# Shaping a minibinder against a Bacteroidota 8-oxo-dGTP diphosphatase

## The starting interface

The starting design was a helical minibinder of 88 residues, with helices 1 and 3 lying against the C-terminal region of an 8-oxo-dGTP diphosphatase from Bacteroidota. All complexes described here were modelled, and all binding outcomes are predictions from those models, not measurements.

Target sequence: MPDIFLIPVCCAIIEHEGKVLIAQRHAHTSNAYYWEFPGGKQEENESAEECLIREIREELSVKIHIKEQLKPVVHHYPDKSIELIPFVCNYDGSPVKPEEHKKVLWIQIEQFGDFQWSAADVKVWEQYINRFRK

Starting binder: HNSSSSSEDEELLRRFILRNLKKLIRKSERIERDPEMSPKEKRKAEILEGLSKALLKEVAGNKGVDLSEVLEFVFKTYAAIPEILENQ

Folding the sequences together gives this model.
Amino acid sequence: MPDIFLIPVCCAIIEHEGKVLIAQRHAHTSNAYYWEFPGGKQEENESAEECLIREIREELSVKIHIKEQLKPVVHHYPDKSIELIPFVCNYDGSPVKPEEHKKVLWIQIEQFGDFQWSAADVKVWEQYINRFRK
Amino acid sequence: HNSSSSSEDEELLRRFILRNLKKLIRKSERIERDPEMSPKEKRKAEILEGLSKALLKEVAGNKGVDLSEVLEFVFKTYAAIPEILENQ
């Protein structure tokens, strides 16, 4: 088995008025039309938080405020493995302008099953929902 | 523990569980009726439907069910149900 290298990826669970923001992937990407939490790959010489703030600004044109980091999830693809680091955030309330996604929606958390998610994002949902357990 | 945050969290978890168990039941029923699904997939869906219905009844009518275990079931079942019906 080859040595495992984990590609660090960050994502934002942006909370607003009791809802969370989800984003739909474009047709020309892997997992076309799947839903995800917005974010991206952490670059060399930036922290995970810096990465998230940069990615959300680029992708959605909003400023976020990080509230909490959730437990990272590891996901293995045939050709790579990622460490997905979720952050719970709020944002400045400005209009969301998706630049990299087909569309975005604000959903009630219980609507999870109404959407198709990649396996990595399902693991992020589980970490997020676990926050409400005792 | 009677903090407003804790009580609101439990109600949120209950709403999440109830909604998603109902969704899983409907998805399972669609798989069972789909002629493109294999007999193995249909048998798995039938089992998951039965478990989902039993848990739905427990959560909807019972104050003592362990919501943590039901949440684990919801996420595992979502991962097990074929995605073909979600592309309709």

The binder's F16, L71, F75 and Y78 covered a largely nonpolar target surface that included I109, F112, V122, W125 and I129. On one side, its R15, R19 and K23 paired with the target's acidic E110 and D114, while N20 hydrogen-bonded to the nearby backbone. On the other, its D9, L12 and L13 met the target's F132.

Changes always refer to the binder, and residues numbered above 88 belong to the target. Each round was built on, and compared with, the best design so far, called the incumbent.

## The face of helix 1 and its neighbours

Round 1 introduced F16W+R19Q+N20D+E83Q. F16 had rested on I109, E110, F112 and I129, R19 had formed a salt bridge with D114, N20 had bonded to the backbone of E110 and G113, and E83 had grazed Q116 and the target's Y34. Computed binding fell sharply, and no reliable complex emerged. A bulkier ring and added negative charge beside an acidic patch are both plausible causes.

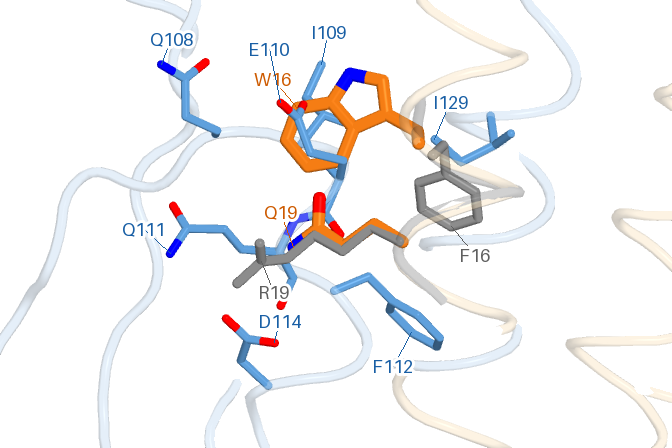
F16W and R19Q overlaid on the earlier pose near target I109, E110, F112 and D114, with old side chains gray, new ones orange and target residues blue. The close-ups each come from a single predicted structure, whose polar contacts are dashed; the text counts only contacts that most of the models share.

Round 2 tried D9N+R19H, at the aspartate against F132 and the arginine spanning E110, Q111 and D114. The design was predicted to bind more tightly and became the incumbent. N9 stayed on F132, while H19 lay against E110 and D114 and hydrogen-bonded to the latter. The salt bridge was evidently dispensable, although either change could have supplied the gain.

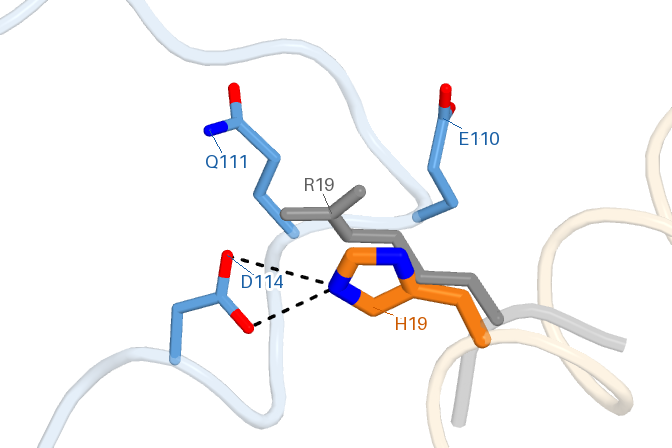
R19H beside target E110, Q111 and D114.

In round 3, Y78M+A79V altered helix 3, where Y78 covered F112, G113 and V122, and A79 only brushed A119 and V122. Computed binding held steady, and the incumbent stayed. M78 kept F112 and G113 while V79 took up V122, suggesting that this patch did not require an aromatic ring.

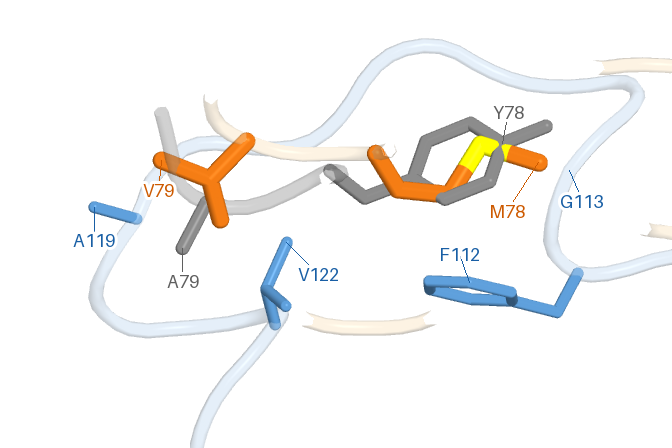
Y78M and A79V with target F112, G113, A119 and V122.

Round 4 combined L13P+E72I. L13 had nestled against F132 and R133, whereas E72 had no consistent partner. A large predicted loss followed, with no dependable pose. Proline lacks the backbone NH that a helix needs, so it may have distorted helix 1, though E72I could also have contributed.

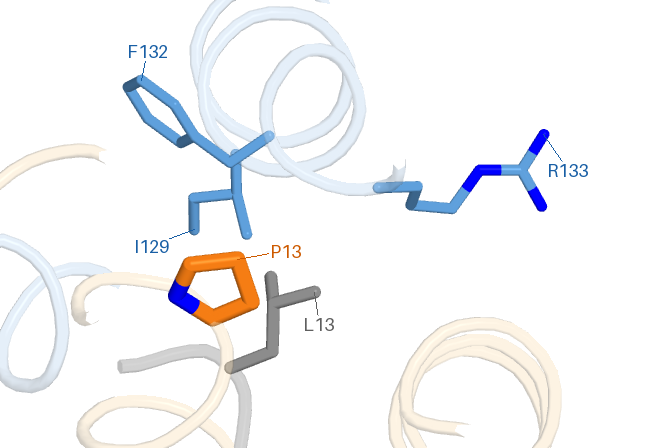
L13P near target I129, F132 and R133.

Round 5 made N20D+V74A, replacing the asparagine bonded to the backbone of E110 and G113 and a valine at the fringe of F112. Computed binding dropped steeply, and the binder could not be placed with confidence. Aspartate resembles asparagine in shape but cannot donate hydrogen bonds to backbone carbonyls, and it brings negative charge toward E110 and D114. That made N20D the likelier cause, as V74 scarcely reached the target.

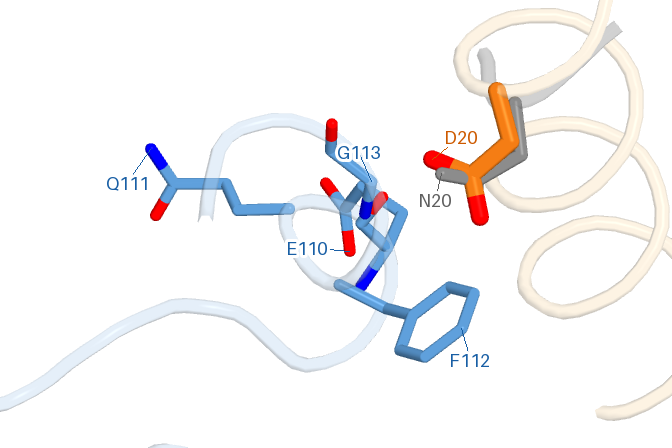
N20D overlaid on the earlier pose, near target E110, F112 and G113.

## Around the target's last helix

Round 6 brought L13F+L71I+A79G+E83I. L13 and L71 had flanked R133, also touching F132 and I129 respectively; A79 was marginal and E83 had no stable contact. The variant was predicted to bind far more weakly and had no credible pose. Reshaping the leucines may have spoiled their fit, and glycine may have loosened helix 3.

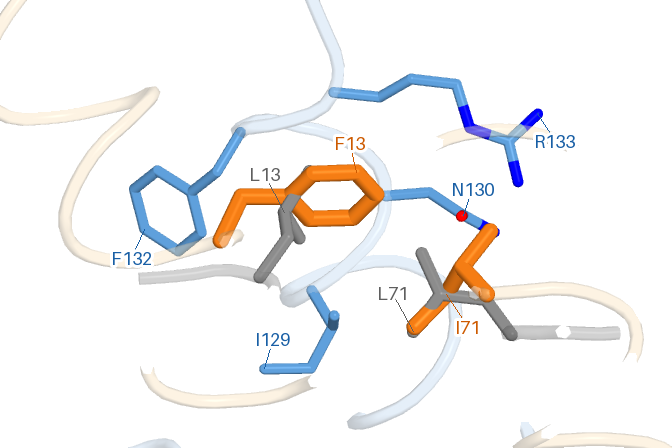
L13F and L71I around target I129, F132 and R133.

L12F+Q88I, in round 7, changed a leucine on F132 and the terminal glutamine on the target's Y33. Computed binding was essentially unchanged, and neither change was kept. F12 reached I109 and I129 as well as F132, while I88 lost its contact. There seemed to be room for a ring at position 12, but no clear reward.

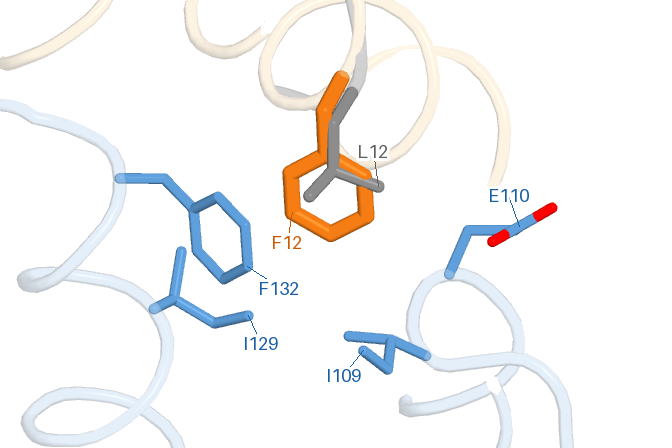
L12F with target I109, I129 and F132.

Round 8 applied N20L+S68E+F75L+N87Q. Besides the backbone-bonding N20, this affected S68, hydrogen-bonded to R133, and F75, seated among F112, V122, W125, E126 and I129; N87 had no regular partner. The predicted loss was large, and the pose became uncertain. Leucine cannot make N20's side-chain bonds and offers less surface than phenylalanine, so either leucine could have been responsible.

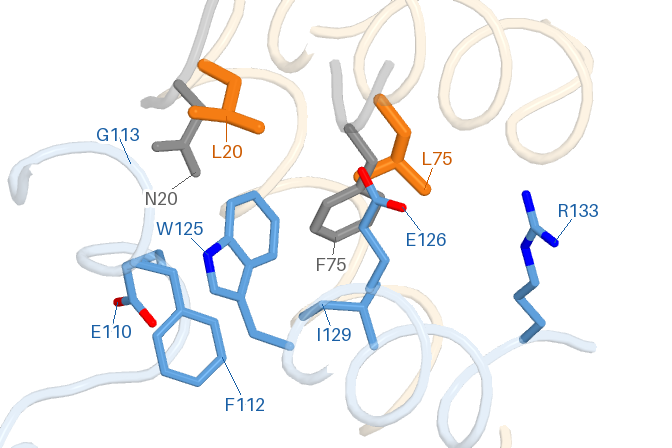
F75L and N20L near target E110, F112, G113, W125 and I129.

## The length of helix 3 and the central patch

Round 9 tested E72D+P82A, two helix 3 positions without lasting target contacts. Computed binding went up, and this design took over as incumbent. D72 formed a salt bridge with R133, despite lying near the like-charged E126, and A82 settled on A119. The binder's E86 also gained a hydrogen bond to the A119 backbone, and the S68 backbone one to R133. Removing proline may have regularised the helix, but its effect was not separated from the new charge pair.

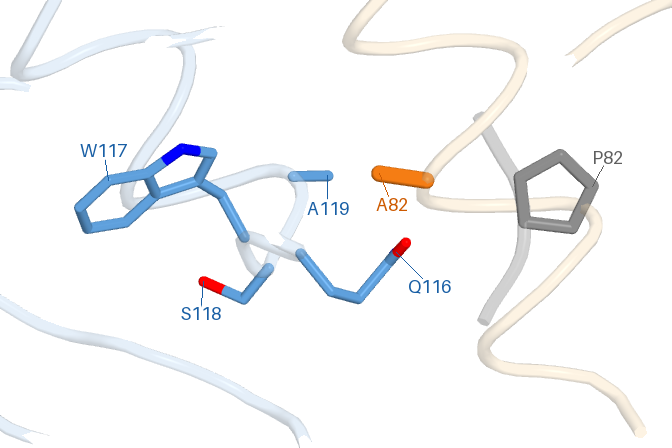
P82A near target W117, S118 and A119, with the old binder laid onto the new pose.

Round 10 introduced S68H+A80S. S68 had bonded to R133 through its backbone, and A80 had no steady partner. The prediction barely moved, leaving the incumbent in place. H68 added packing and further hydrogen bonding with R133, a reminder that extra contacts need not improve computed binding.

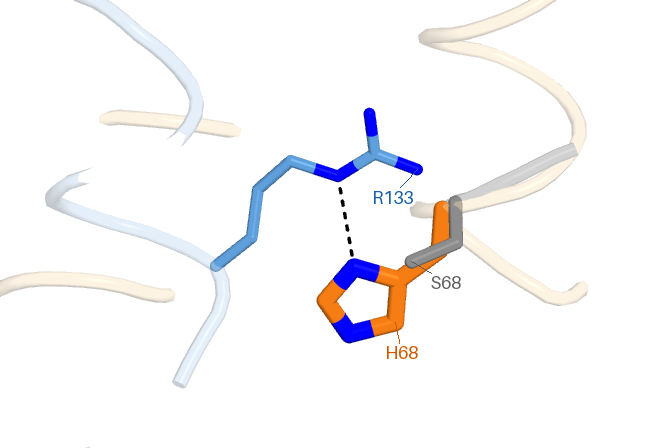
S68H beside target R133.

In round 11, F16V+E86M replaced the ring over I109, E110, F112 and I129, and the glutamate touching the target's Y34 and the A119 backbone. Computed binding went down. V16 retained only E110, and M86 merely skimmed the target's N31 and Y34. Valine was probably too short to cover the nonpolar patch, although the lost backbone bond may also have mattered.

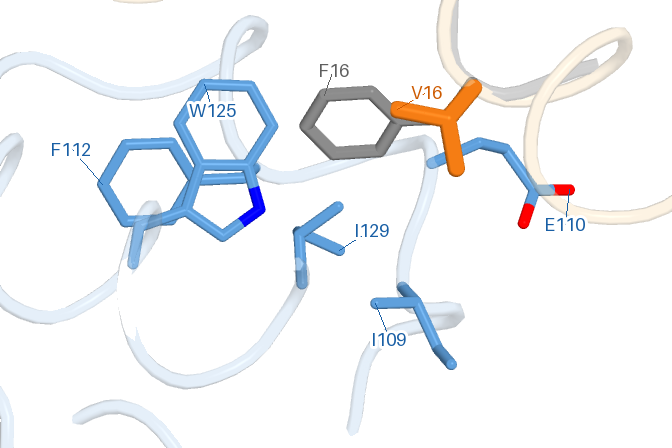
F16V with target I109, E110, F112 and I129.

Round 12 joined S5M+K23A+T77A+Y78M. S5 and T77 had no persistent contacts, K23 lay on G113 and paired with D114, and Y78 covered F112, G113 and V122. The result was a predicted gain and a new incumbent. M78 preserved the tyrosine's contacts, A23 sat on G113, and M5 brushed F132 and K134. The binder's R26 now paired with D114, and K27 reached G113 and the F115 backbone. Shortening residue 23 may have made room for these neighbours, and alanines favor helices, but no change could be credited alone.

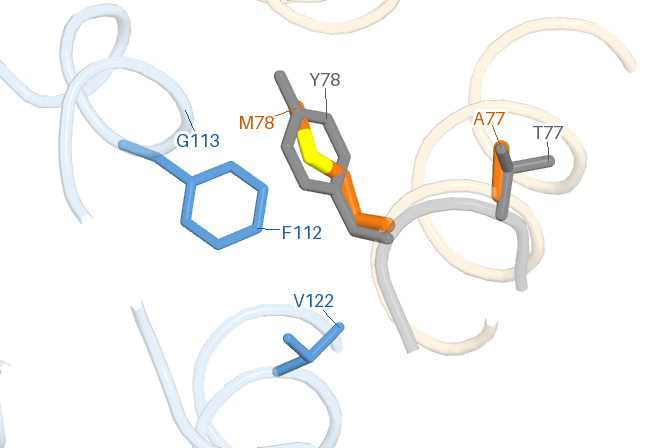
Y78M and T77A near target F112, G113 and V122.

Round 13 made A23H+F75L+A82S+E86Q. A23 had touched G113, F75 had spanned F112, W125, E126 and I129, A82 had met A119, and E86 had engaged S118 and A119. Computed binding fell a long way. L75 kept only E126, and the salt bridge from R26 to D114 disappeared. New hydrogen bonds, from H23 to D114 and from S82 and Q86 to the W117 backbone, apparently could not make up for the lost packing.

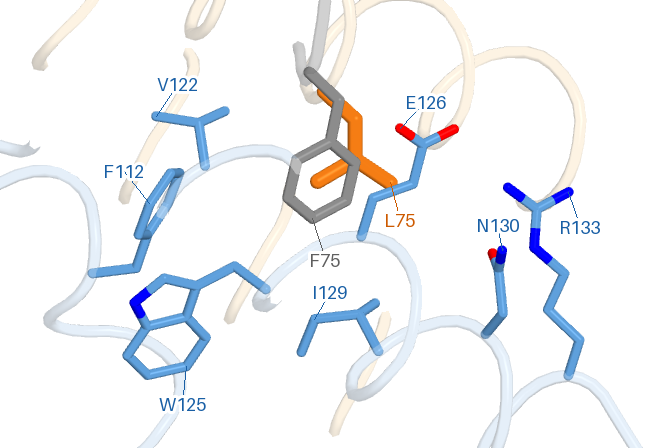
F75L among target F112, W125, E126 and I129.

Round 14 tried N9D+F16L+F75L+E86N, altering both central phenylalanines, the E86 contact with S118 and A119, and N9, which by then hydrogen-bonded to the F132 backbone. The variant was predicted to bind more weakly. Neither leucine reached F112, D9 lost the backbone bond, and N86 shifted to W117 and the target's Y34. Thinner coverage of the nonpolar patch was a likely contributor.

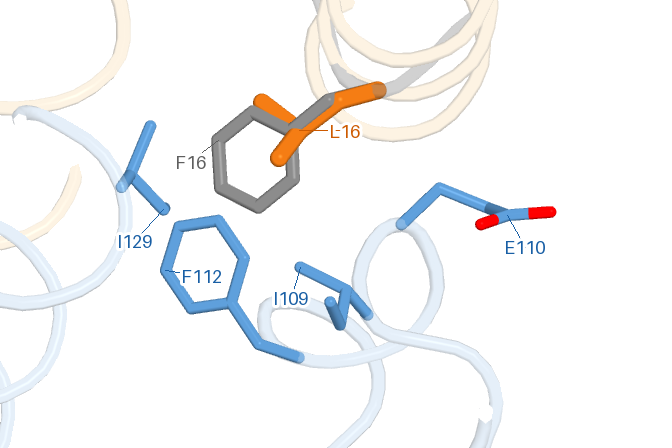
F16L with target I109, E110, F112 and I129.

Round 15 combined N9E+L12F+D72Q+F75L. N9 and L12 had both met F132, D72 had paired with R133, and F75 had filled the central patch. Computed binding declined. E9 hardly reached F132, F12 added I109, Q72 exchanged the salt bridge for a hydrogen bond to N130, and L75 lost F112 and W125. Every design carrying F75L had shown a predicted loss, which implicated the missing ring, though it was never tested alone.

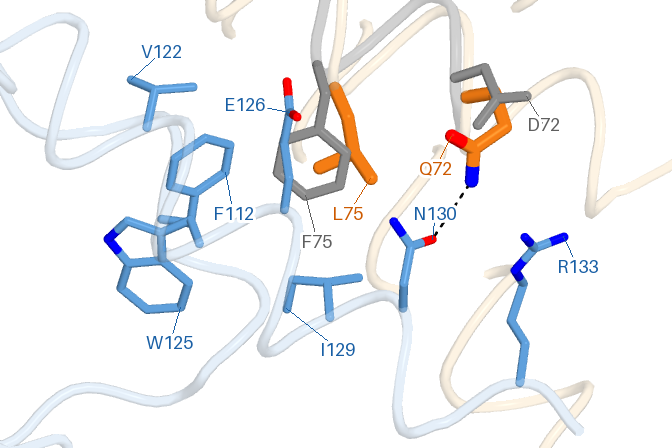
F75L and D72Q near target F112, W125, I129, N130 and R133.

## The acidic rim and adjoining sites

Round 16 applied H19R+E41Q+R43A+A79V. H19 had lain along E110, Q111 and D114, A79 had grazed A119 and V122, and the two helix 2 residues had no steady contact. There was no appreciable predicted change, so the incumbent stood. R19 restored the D114 salt bridge and V79 touched V122 and K123, while contacts from R15, M78 and E86 thinned. Histidine and arginine seemed similarly acceptable at position 19.

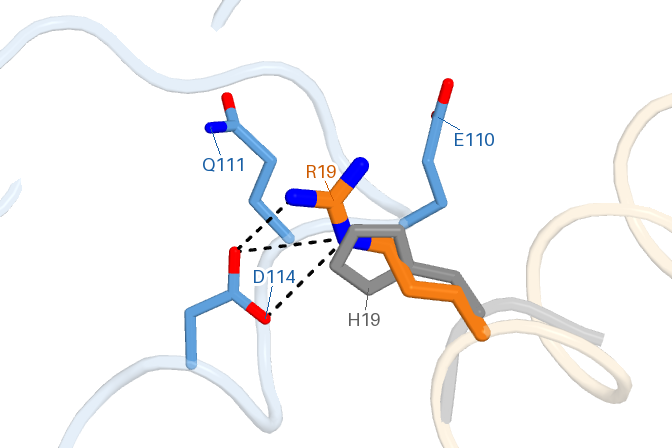
H19R beside target E110, Q111 and D114.

Round 17 introduced N9F+H19K+F75N+A82N, at residues that had engaged F132, the acidic rim, the central patch and A119, respectively. The design was predicted to bind much more weakly, and no trustworthy pose was found. A small polar amide in place of F75 was the most obvious liability, but the other changes could have shared the blame.

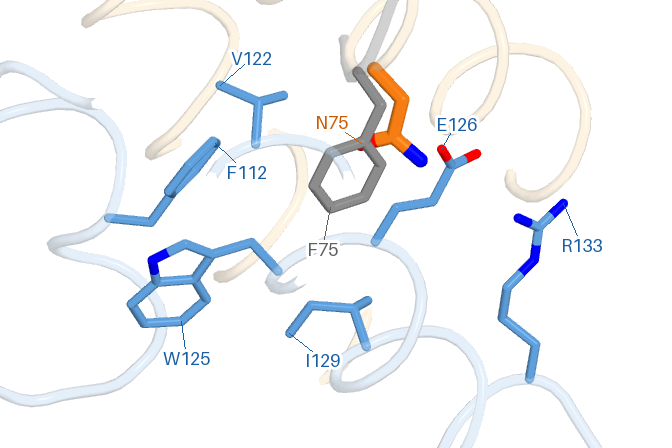
F75N overlaid on the earlier pose, among target F112, W125, E126 and I129.

In round 18, R15K+H19Q replaced the arginine paired with E110 and the histidine hydrogen-bonded to D114. Computed binding stayed level, and the changes were not adopted. K15 preserved the salt bridge, while Q19 touched only E110. The rim thus appeared tolerant, which suggested that R19Q was not the main problem in round 1.

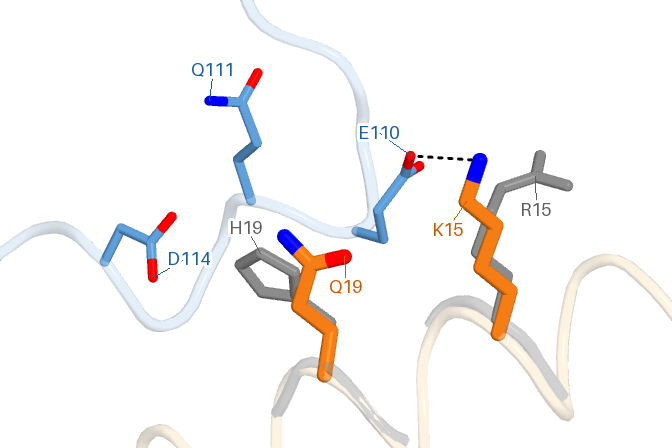
H19Q and R15K with target E110, Q111 and D114.

## What the target asks of a binder

The best design came from round 12 and carried S5M+D9N+R19H+K23A+E72D+T77A+Y78M+P82A. It was predicted to bind far more tightly than the starting design, with a confidently modelled interface.

Final binder: HNSSMSSENEELLRRFILHNLKALIRKSERIERDPEMSPKEKRKAEILEGLSKALLKEVAGNKGVDLSEVLDFVFKAMAAIAEILENQ

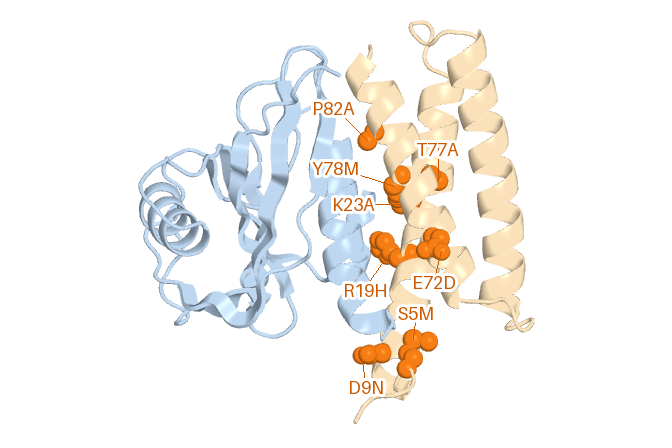
The final complex, with the target pale blue, the binder pale orange and side chains that differ from the start as orange spheres.

Because changes always came in groups, preferences at single positions remain inferences. The predictions favor phenylalanine at binder positions 16 and 75, covering the target's I109, F112, W125 and I129, supported by leucines at 13 and 71 and by methionine or tyrosine at 78. They favor asparagines at 20 and 9 for hydrogen bonds to the target backbone, and small alanines at 23 and 82 against G113 and A119. Charge pairs suit the edges, with arginine or lysine at 15 facing E110, R26 facing D114 and D72 facing R133. Positions 12, 19, 68 and 79 allow some variety.

The predictions argue against shrinking either central phenylalanine, placing an acid or a leucine at 20, and putting proline within the contacting helices. Additional polar contacts at the margins did not appear to compensate for a poorly covered nonpolar centre.